# Designing a nanobody against ParA

The target is the chromosome partitioning protein ParA from Gammaproteobacteria, possibly just one domain of it.

Target sequence: MSIQNIRLLLNQLQDEIRTTDLDPETRRMIEDLEAEVQSVHDIDSDDADRDMDGADTTQIAEQATLLETRFAAEHPTAERVMREIINTLARIGI

The site is mostly helical and mixes charged, polar and hydrophobic side chains. The binder is a 124-residue nanobody with three binding loops, CDR1 to CDR3, numbered sequentially rather than by an antibody scheme.

Starting nanobody: QVQLVESGGGLVQAGGSLRLSCAASERIDSLLYMGWFRQAPGKEREFVAAIVGSSGITDYADSVKGRFTISRDNNKNTISLQMNSLKPEDTAVYYCAALGLVDDGGLSEYKRHWGQGTQVTVSS

A model of the two together, with the target as the first chain:
């Protein structure tokens, strides 16, 4: 599976949290995750140097794990989406 | 199945300290993260602190930053929560949690595991 599946799951997350009252730090964590996913996509092009692919996908997994933890208590649908992101990352070898 | 066992809860006066521990039945390096949640009477369970297994990065709820410290001991397969400057609002059942990989019919997935909980009571 590709990083594109992660981007699709992030779109699902945005739909789930559209009306959710999230604290500012959780919102920032989501923005940071989206930016990191976009950064890995840009590096994964054929003309990109392969200097950070493993580190970048590891960072995405860590950010996703922290978000899943924040959602686990009060946001079960968002937690499920985050867990699927985590599982997608695990399948691609992170 | 990952099993998590909390200990260290109790009664403490406001301003006091407690240290919670959580032992995992599997090696910590097979768990994506471990962390602590709490649930006060009549409230939803809330996130307290987490530590990511590979990197050791920590995160804390705003209400406990500067007062609580999560740590881990890979040799003992435990995490701990040092709770300082305790307030009556910290009174809750504290749950250890982890994401661990479960082989479920040929497709392995990370699933959340919870401990039984340990009571922390902070008196004024």
């Amino acid at each position: 599976m590709s990083i594109q599946n992660i981007r699709l799951l992030l779109n699902q997350l945005q739909d789930e949290i559209r009306t959710t009252d999230l604290d500012p730090e959780t919102r920032r964590m989501i923005e940071d995750l989206e930016a990191e996913v976009q950064s890995v996509h840009d590096i994964d092009s054929d003309d990109a140097d392969r200097d950070m692919d493993g580190a970048d996908t590891t960072q995405i997994a860590e950010q996703a794990t922290l978000l899943e933890t924040r959602f686990a208590a009060e946001h079960p649908t968002a937690e499920r989406v985050m867990r699927e992101i985590i599982n997608t990352l695990a399948r691609i070898g992170i | 199945q990952v099993q998590l066992v909390e200990s260290g809860g109790g009664l403490v006066q406001a301003g006091g300290s407690l240290r919670l521990s959580c032992a995992a039945s599997e090696r910590i390096d097979s768990l994506l993260y471990m962390g602590w949640f709490r649930q006060a009477p009549g409230k939803e369970r809330e996130f307290v602190a987490a530590i990511v297994g590979s990197s050791g990065i920590t995160d804390y709820a705003d209400s406990v930053k500067g007062r609580f410290t999560i740590s881990r001991d890979n040799n003992k397969n435990t995490i701990s929560l040092q709770m300082n400057s305790l307030k009556p609002e910290d009174t809750a059942v504290y749950y250890c949690a982890a994401l661990g990989l479960v082989d479920d019919g040929g497709l392995s997935e990370y699933k959340r595991h919870w401990g039984q909980g340990t009571q922390v009571t902070v008196s004024s």

All structures here are predictions, and every binding outcome is computed from their interfaces rather than measured. Each round mutates the parent sequence, meaning the best design so far.

## Round 1: p.Asp103Thr

Problem: What does removing a negative charge from CDR3 with p.Asp103Thr do?

Solution: Predicted affinity is essentially unchanged, and the parent sequence stays. Neither aspartate nor threonine keeps a contact with the target, which probably explains the indifference.

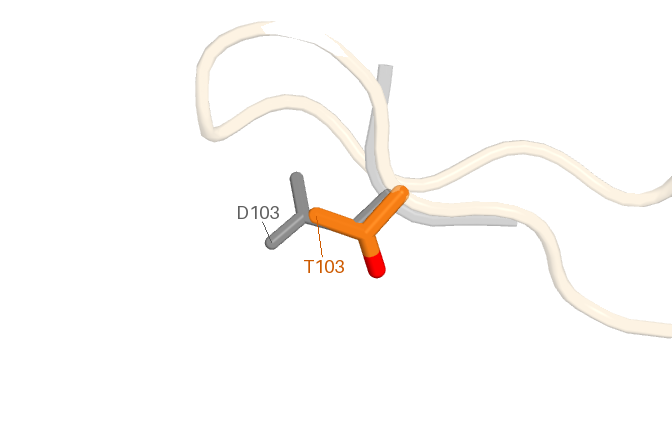
The p.Asp103Thr site, with no target residue near enough to draw; close-ups show old side chains in gray, new ones in orange and target residues in blue. These views use one predicted model apiece and draw its polar contacts as dashes; the description keeps to bonds found in a majority of the models.

## Round 2: p.Val52Leu, p.Ser54Arg and p.Asp103Thr

Problem: What happens when p.Val52Leu and p.Ser54Arg in CDR2 join p.Asp103Thr?

Solution: Predicted affinity increases, and all three are carried forward. Val52 meets only target Leu66, whereas the longer leucine also reaches target Glu62 and Thr65. Positions 54 and 103 make no lasting contact before or after, and binder Leu99 loses touch with target Glu68. Leucine's wider coverage is a plausible cause, but this round does not isolate it.

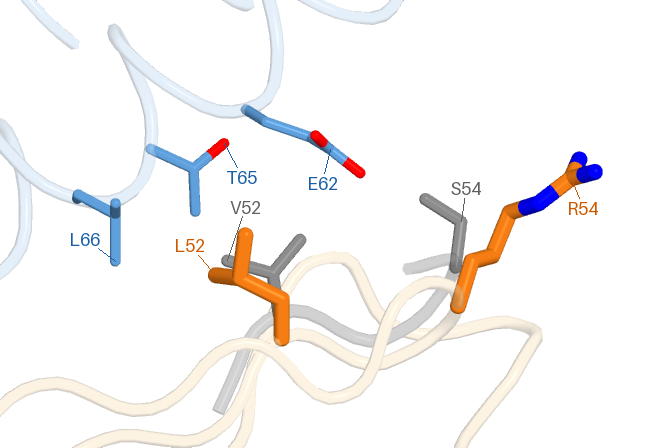
The mutations p.Val52Leu and p.Ser54Arg, with target Glu62, Thr65 and Leu66.

## Round 3: p.Leu99Tyr

Problem: How does an aromatic ring fare in CDR3 with p.Leu99Tyr?

Solution: The design is predicted to bind far worse and is dropped. Leu99 only grazes target Glu68, Arg83 and Ile86, and with tyrosine the complex cannot be modelled reliably. The ring may be too bulky, though no contacts are available to show this.

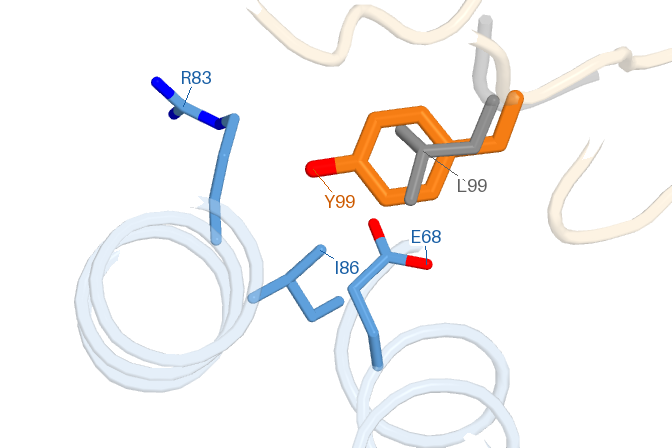
The mutation p.Leu99Tyr, with target Glu68, Arg83 and Ile86.

## Round 4: p.Gly53Ile

Problem: What follows when p.Gly53Ile puts a branched side chain into CDR2?

Solution: The modelled interaction gets stronger, making this the new parent sequence. Neither residue holds a contact with the target, so the effect seems indirect. Binder Tyr60 gains a backbone hydrogen bond to target Arg70, binder Leu99 settles against target Glu68 and Arg83, and binder Lys65 no longer sits near the like-charged target Arg70. Replacing flexible glycine may reshape or stiffen the loop.

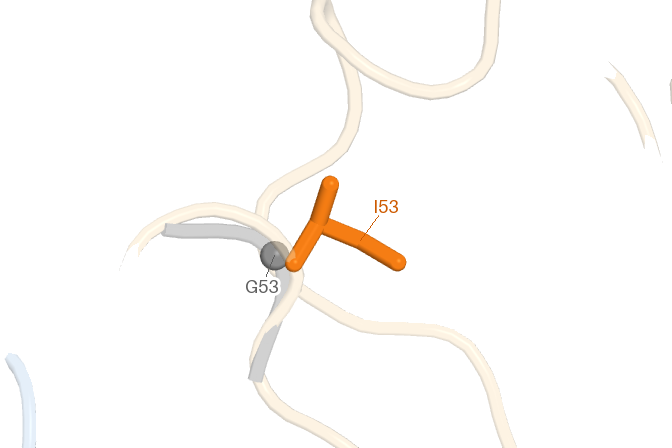
The p.Gly53Ile site, with no target residue near enough to draw.

## Round 5: p.Leu99Gln, p.Tyr110Thr and p.Arg112Lys

Problem: How does CDR3 respond to p.Leu99Gln, p.Tyr110Thr and p.Arg112Lys together?

Solution: Predicted affinity decreases sharply, so the parent sequence stays. In the parent, Leu99 rests on target Glu68 and Arg83; Tyr110 covers target Ile86 and Ala90, with a backbone hydrogen bond to Asn87; and Arg112 forms salt bridges with target Glu68 and Glu79 while touching Ala72. The mutant has no trustworthy placement, and no single mutation can be blamed.

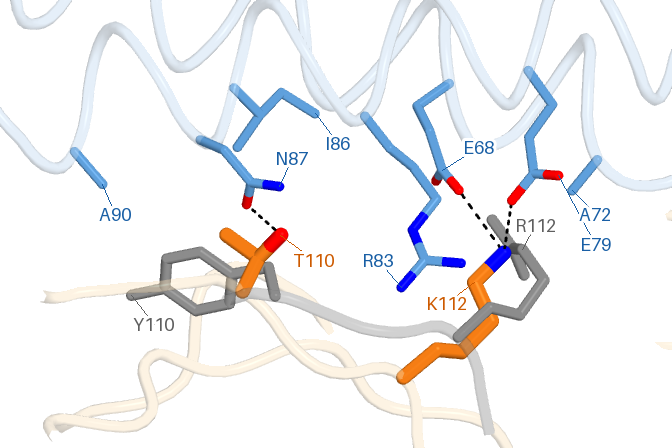
The mutations p.Arg112Lys and p.Tyr110Thr, with target Glu68, Ala72, Glu79, Arg83, Ile86, Asn87 and Ala90.

## Round 6: p.Arg112Thr

Problem: What is the effect of p.Arg112Thr alone in CDR3?

Solution: The predicted effect is strongly negative, and the mutation is discarded. Threonine hydrogen-bonds to target Glu68 and Glu79, but both salt bridges and the contact with target Ala72 vanish. Binder Leu99 also loses target Glu68. A short, neutral side chain apparently cannot replace arginine's reach and charge at this acidic patch.

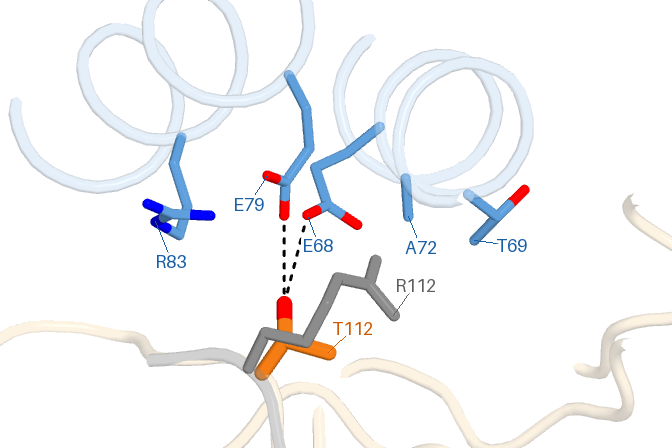
The mutation p.Arg112Thr, with target Glu68, Thr69, Ala72, Glu79 and Arg83.

## Round 7: p.Leu32Ile, p.Leu99Glu and p.Tyr110Phe

Problem: What comes of combining p.Leu32Ile in CDR1 with p.Leu99Glu and p.Tyr110Phe in CDR3?

Solution: This variant is predicted to bind much worse and is set aside. Its position on the target is too uncertain to compare with the parent, where Leu32 brushes target Thr65 and Ile86, and Leu99 and Tyr110 sit as before. Glu99 might be repelled by target Glu68, but the three mutations cannot be separated.

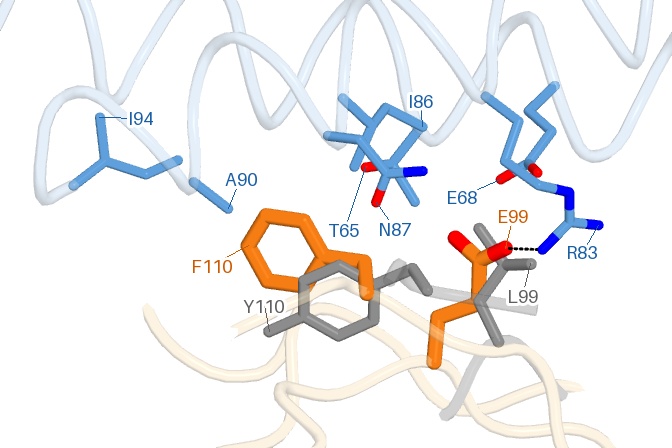
The mutations p.Tyr110Phe and p.Leu99Glu, with target Thr65, Glu68, Arg83, Ile86, Asn87, Ala90 and Ile94.

## Round 8: p.Tyr33Ala

Problem: What happens when p.Tyr33Ala trims a CDR1 ring to a methyl group?

Solution: Predicted affinity increases greatly, and the mutation enters the parent sequence. Tyr33 lies against target Thr65 and Thr69 and hydrogen-bonds to Glu68; alanine merely skims the two threonines. Binder Leu32 now rests on target Thr65, and binder Arg112 gains a hydrogen bond to target Thr69. Arg112 loses its salt bridge to target Glu79, and binder Ser55 its hydrogen bond to target Glu62. The ring may have been keeping its neighbours from seating well, so a residue with several contacts is not necessarily an asset.

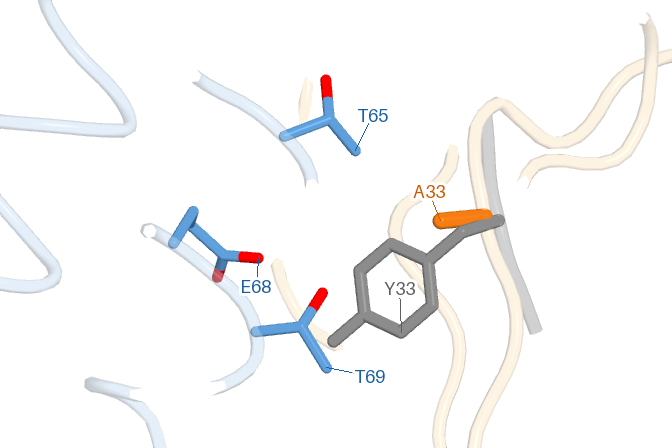
The mutation p.Tyr33Ala, with target Thr65, Glu68 and Thr69.

## Round 9: p.Leu99Gln, p.Glu109Pro and p.Tyr110Gln

Problem: How do p.Leu99Gln, p.Glu109Pro and p.Tyr110Gln change CDR3's performance?

Solution: The modelled interaction gets weaker, and none is kept. Gln99 adds a hydrogen bond to target Glu68 but loses Arg83. Pro109 only brushes target Arg83 and Asn87, whereas Glu109 rests against Asn87. Gln110 gives up tyrosine's hold on target Ile86 and Asn87. Binder Arg112 trades its bond to target Thr69 for bonds to Glu79 and the Glu68 backbone. The new polar bonds seemingly fail to repay the lost packing.

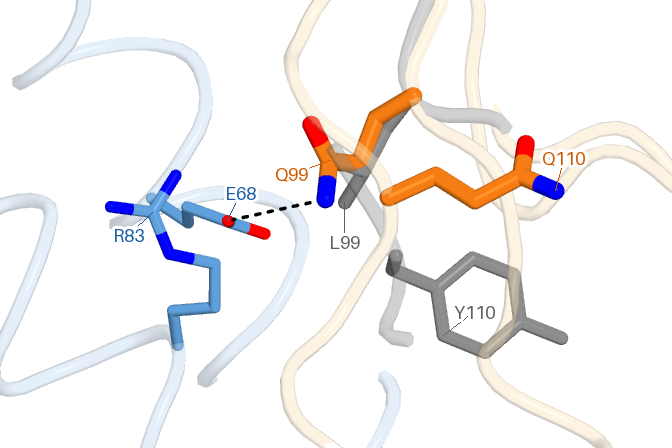
The mutations p.Tyr110Gln and p.Leu99Gln, with the old binder laid onto the new pose and target Glu68 and Arg83 drawn.

## Round 10: p.Leu52Ile, p.Tyr110His and p.Arg112Thr

Problem: What results from p.Leu52Ile in CDR2 plus p.Tyr110His and p.Arg112Thr in CDR3?

Solution: Predicted affinity falls steeply, leaving the parent sequence in place. Ile52 loses target Thr65. His110 keeps target Ile86 and reaches Glu68 and Arg83, but loses the bond to Asn87. Thr112 exchanges arginine's contacts, including the salt bridge to target Glu68, for a hydrogen bond to Glu79. Round 6 makes Thr112 a likely contributor, though the others may share the cost.

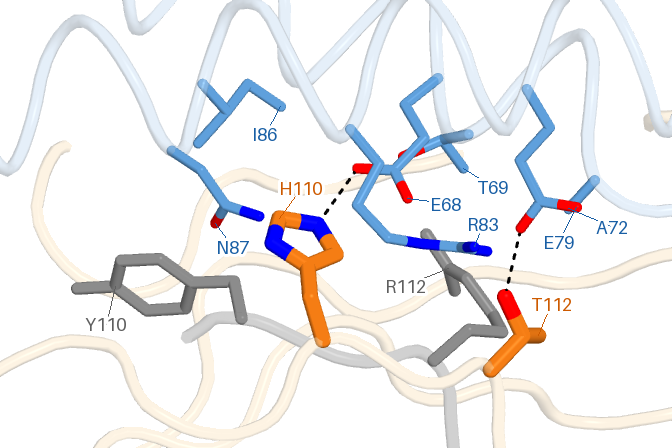
The mutations p.Tyr110His and p.Arg112Thr, with target Glu68, Thr69, Ala72, Glu79, Arg83, Ile86 and Asn87.

## Round 11: p.Leu52Arg

Problem: What does a positive charge in CDR2, from p.Leu52Arg, do?

Solution: The predicted effect is negative, so leucine stays. Arginine still touches target Glu62 and Thr65 and adds a salt bridge to Glu62, but abandons Leu66. Hydrophobic contact with that target leucine appears to be worth more than the ion pair.

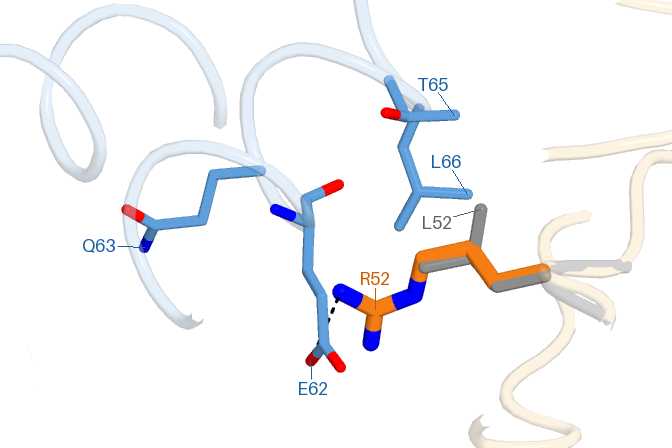
The mutation p.Leu52Arg, with target Glu62, Gln63, Thr65 and Leu66.

## Round 12: p.Ser55Ala

Problem: What happens when p.Ser55Ala removes a CDR2 hydroxyl?

Solution: Predicted affinity holds about level, and serine is retained. Both residues just graze target Glu62, suggesting that the hydroxyl contributes little in this parent. Binder Arg112 loses target Ala72 without evident cost.

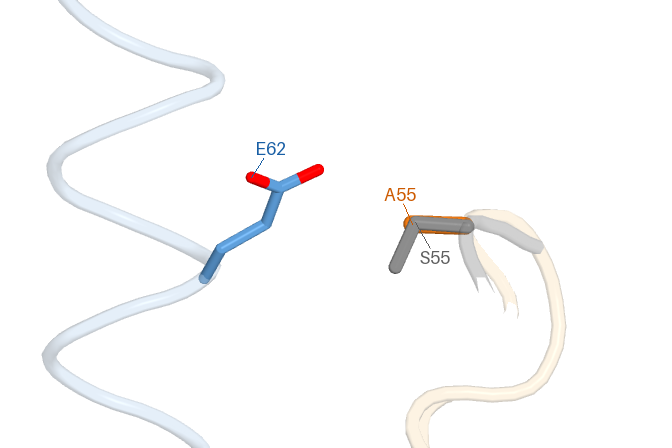
The mutation p.Ser55Ala, with target Glu62.

## Round 13: p.Ser55Gly

Problem: And if p.Ser55Gly removes that side chain entirely?

Solution: The predicted effect is neutral, and the parent sequence stands. The faint contact with target Glu62 disappears, which supports the view that this position bears little load.

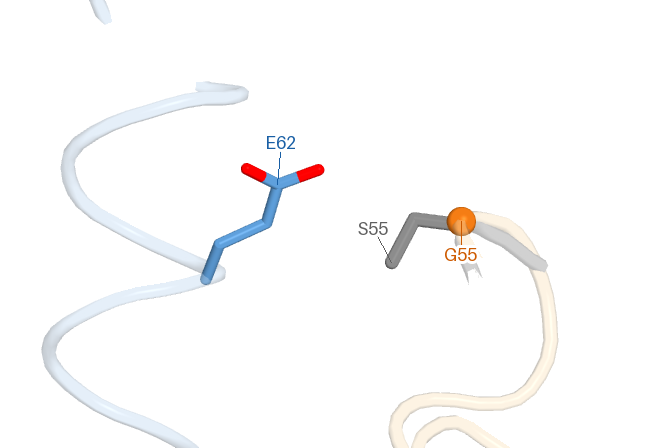
The mutation p.Ser55Gly, with target Glu62.

## Round 14: p.Glu109Thr

Problem: How does the shorter, uncharged side chain of p.Glu109Thr fare in CDR3?

Solution: The design is predicted to bind about equally well and is not adopted. Threonine rests against target Asn87 as glutamate does, so the charge seems dispensable. Binder Arg112 again loses target Ala72.

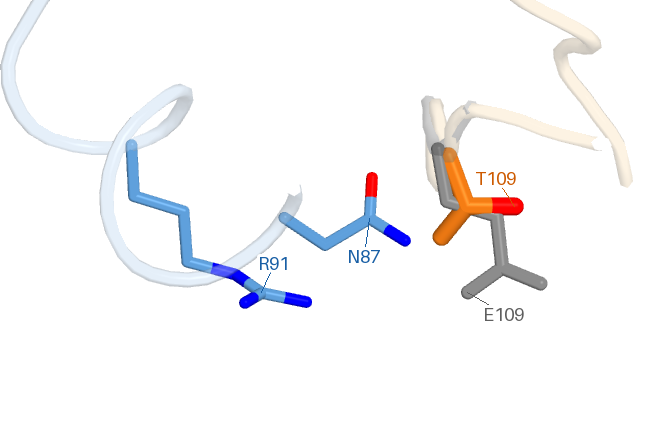
The mutation p.Glu109Thr, with target Asn87 and Arg91.

## Round 15: p.Leu99Tyr

Problem: What does p.Leu99Tyr do in the current parent sequence?

Solution: The modelled interaction gets much weaker, and leucine remains. Tyrosine keeps target Glu68 and Arg83 and adds Ile86. Binder Ser55 gains a hydrogen bond to target Glu62 and binder Arg112 leans on target Thr69, but binder Leu32 loses target Thr65. The contacts alone do not explain so large a drop; as in round 3, bulk may disturb the fit.

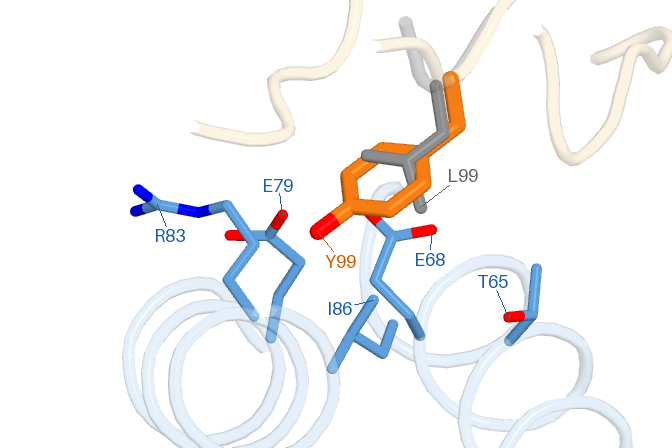
The mutation p.Leu99Tyr, with target Thr65, Glu68, Glu79, Arg83 and Ile86.

## Round 16: p.Asp59Tyr

Problem: What follows when p.Asp59Tyr swaps a CDR2 acid for a ring?

Solution: Predicted affinity decreases markedly, and the mutation is rejected. Tyrosine touches target Met29, Leu66 and Arg70 but forfeits aspartate's salt bridge to Arg70. Binder Tyr60 loses its backbone bond to that arginine, binder Leu32 and Ala50 leave target Thr65 and Thr69 respectively, and binder Asp62 approaches the like-charged target Glu25. The salt bridge probably helps to position this whole side of the nanobody.

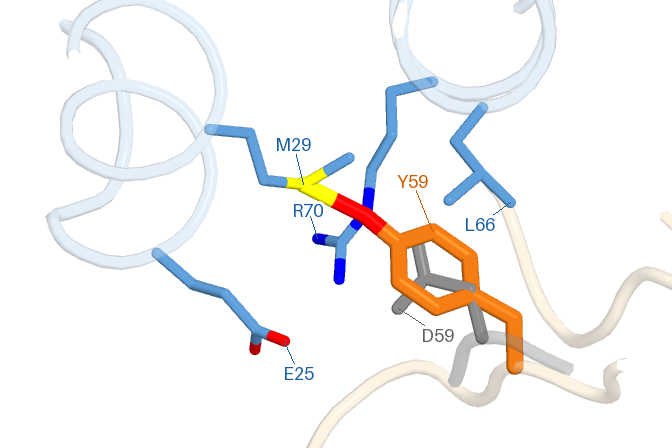
The mutation p.Asp59Tyr, with target Glu25, Met29, Leu66 and Arg70.

## The resulting design

The best design comes from round 8 and carries p.Tyr33Ala, p.Val52Leu, p.Gly53Ile, p.Ser54Arg and p.Asp103Thr. It is predicted to bind far better than the starting nanobody, with a confidently modelled interface.

Final sequence: QVQLVESGGGLVQAGGSLRLSCAASERIDSLLAMGWFRQAPGKEREFVAAILIRSGITDYADSVKGRFTISRDNNKNTISLQMNSLKPEDTAVYYCAALGLVTDGGLSEYKRHWGQGTQVTVSS

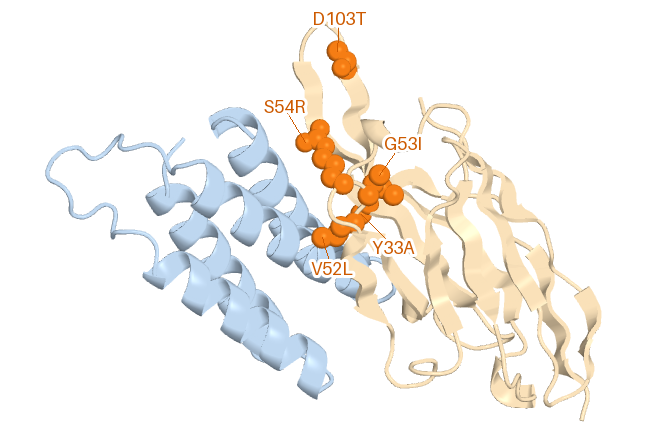
The whole final complex, with the target in pale blue, the binder in pale orange and side chains that differ from the start as orange spheres.

## What this target wants

The predictions favor two charged anchors on the binder: Arg112 facing target Glu68, and Asp59 facing target Arg70. Around them they favor medium-sized hydrophobic residues, with Leu52 across target Glu62, Thr65 and Leu66, and Leu99 against target Glu68 and Arg83. Position 33 does better with small alanine than with tyrosine, and position 53 with isoleucine than with glycine, apparently indirectly.

Binder Tyr110 covers target Ile86, and framework Phe37 and Phe47 cover target Thr69 and its neighbours. Their individual worth is unknown, since Tyr110 is changed only in combinations and the phenylalanines never are. Binder positions 55, 103 and 109 tolerate the single substitutions tried.

The predictions argue against tyrosine at binder positions 33, 59 and 99, threonine at 112 and arginine at 52. On this surface, extra contacts or a new salt bridge can accompany lower predicted affinity when an anchor or the surrounding fit is lost.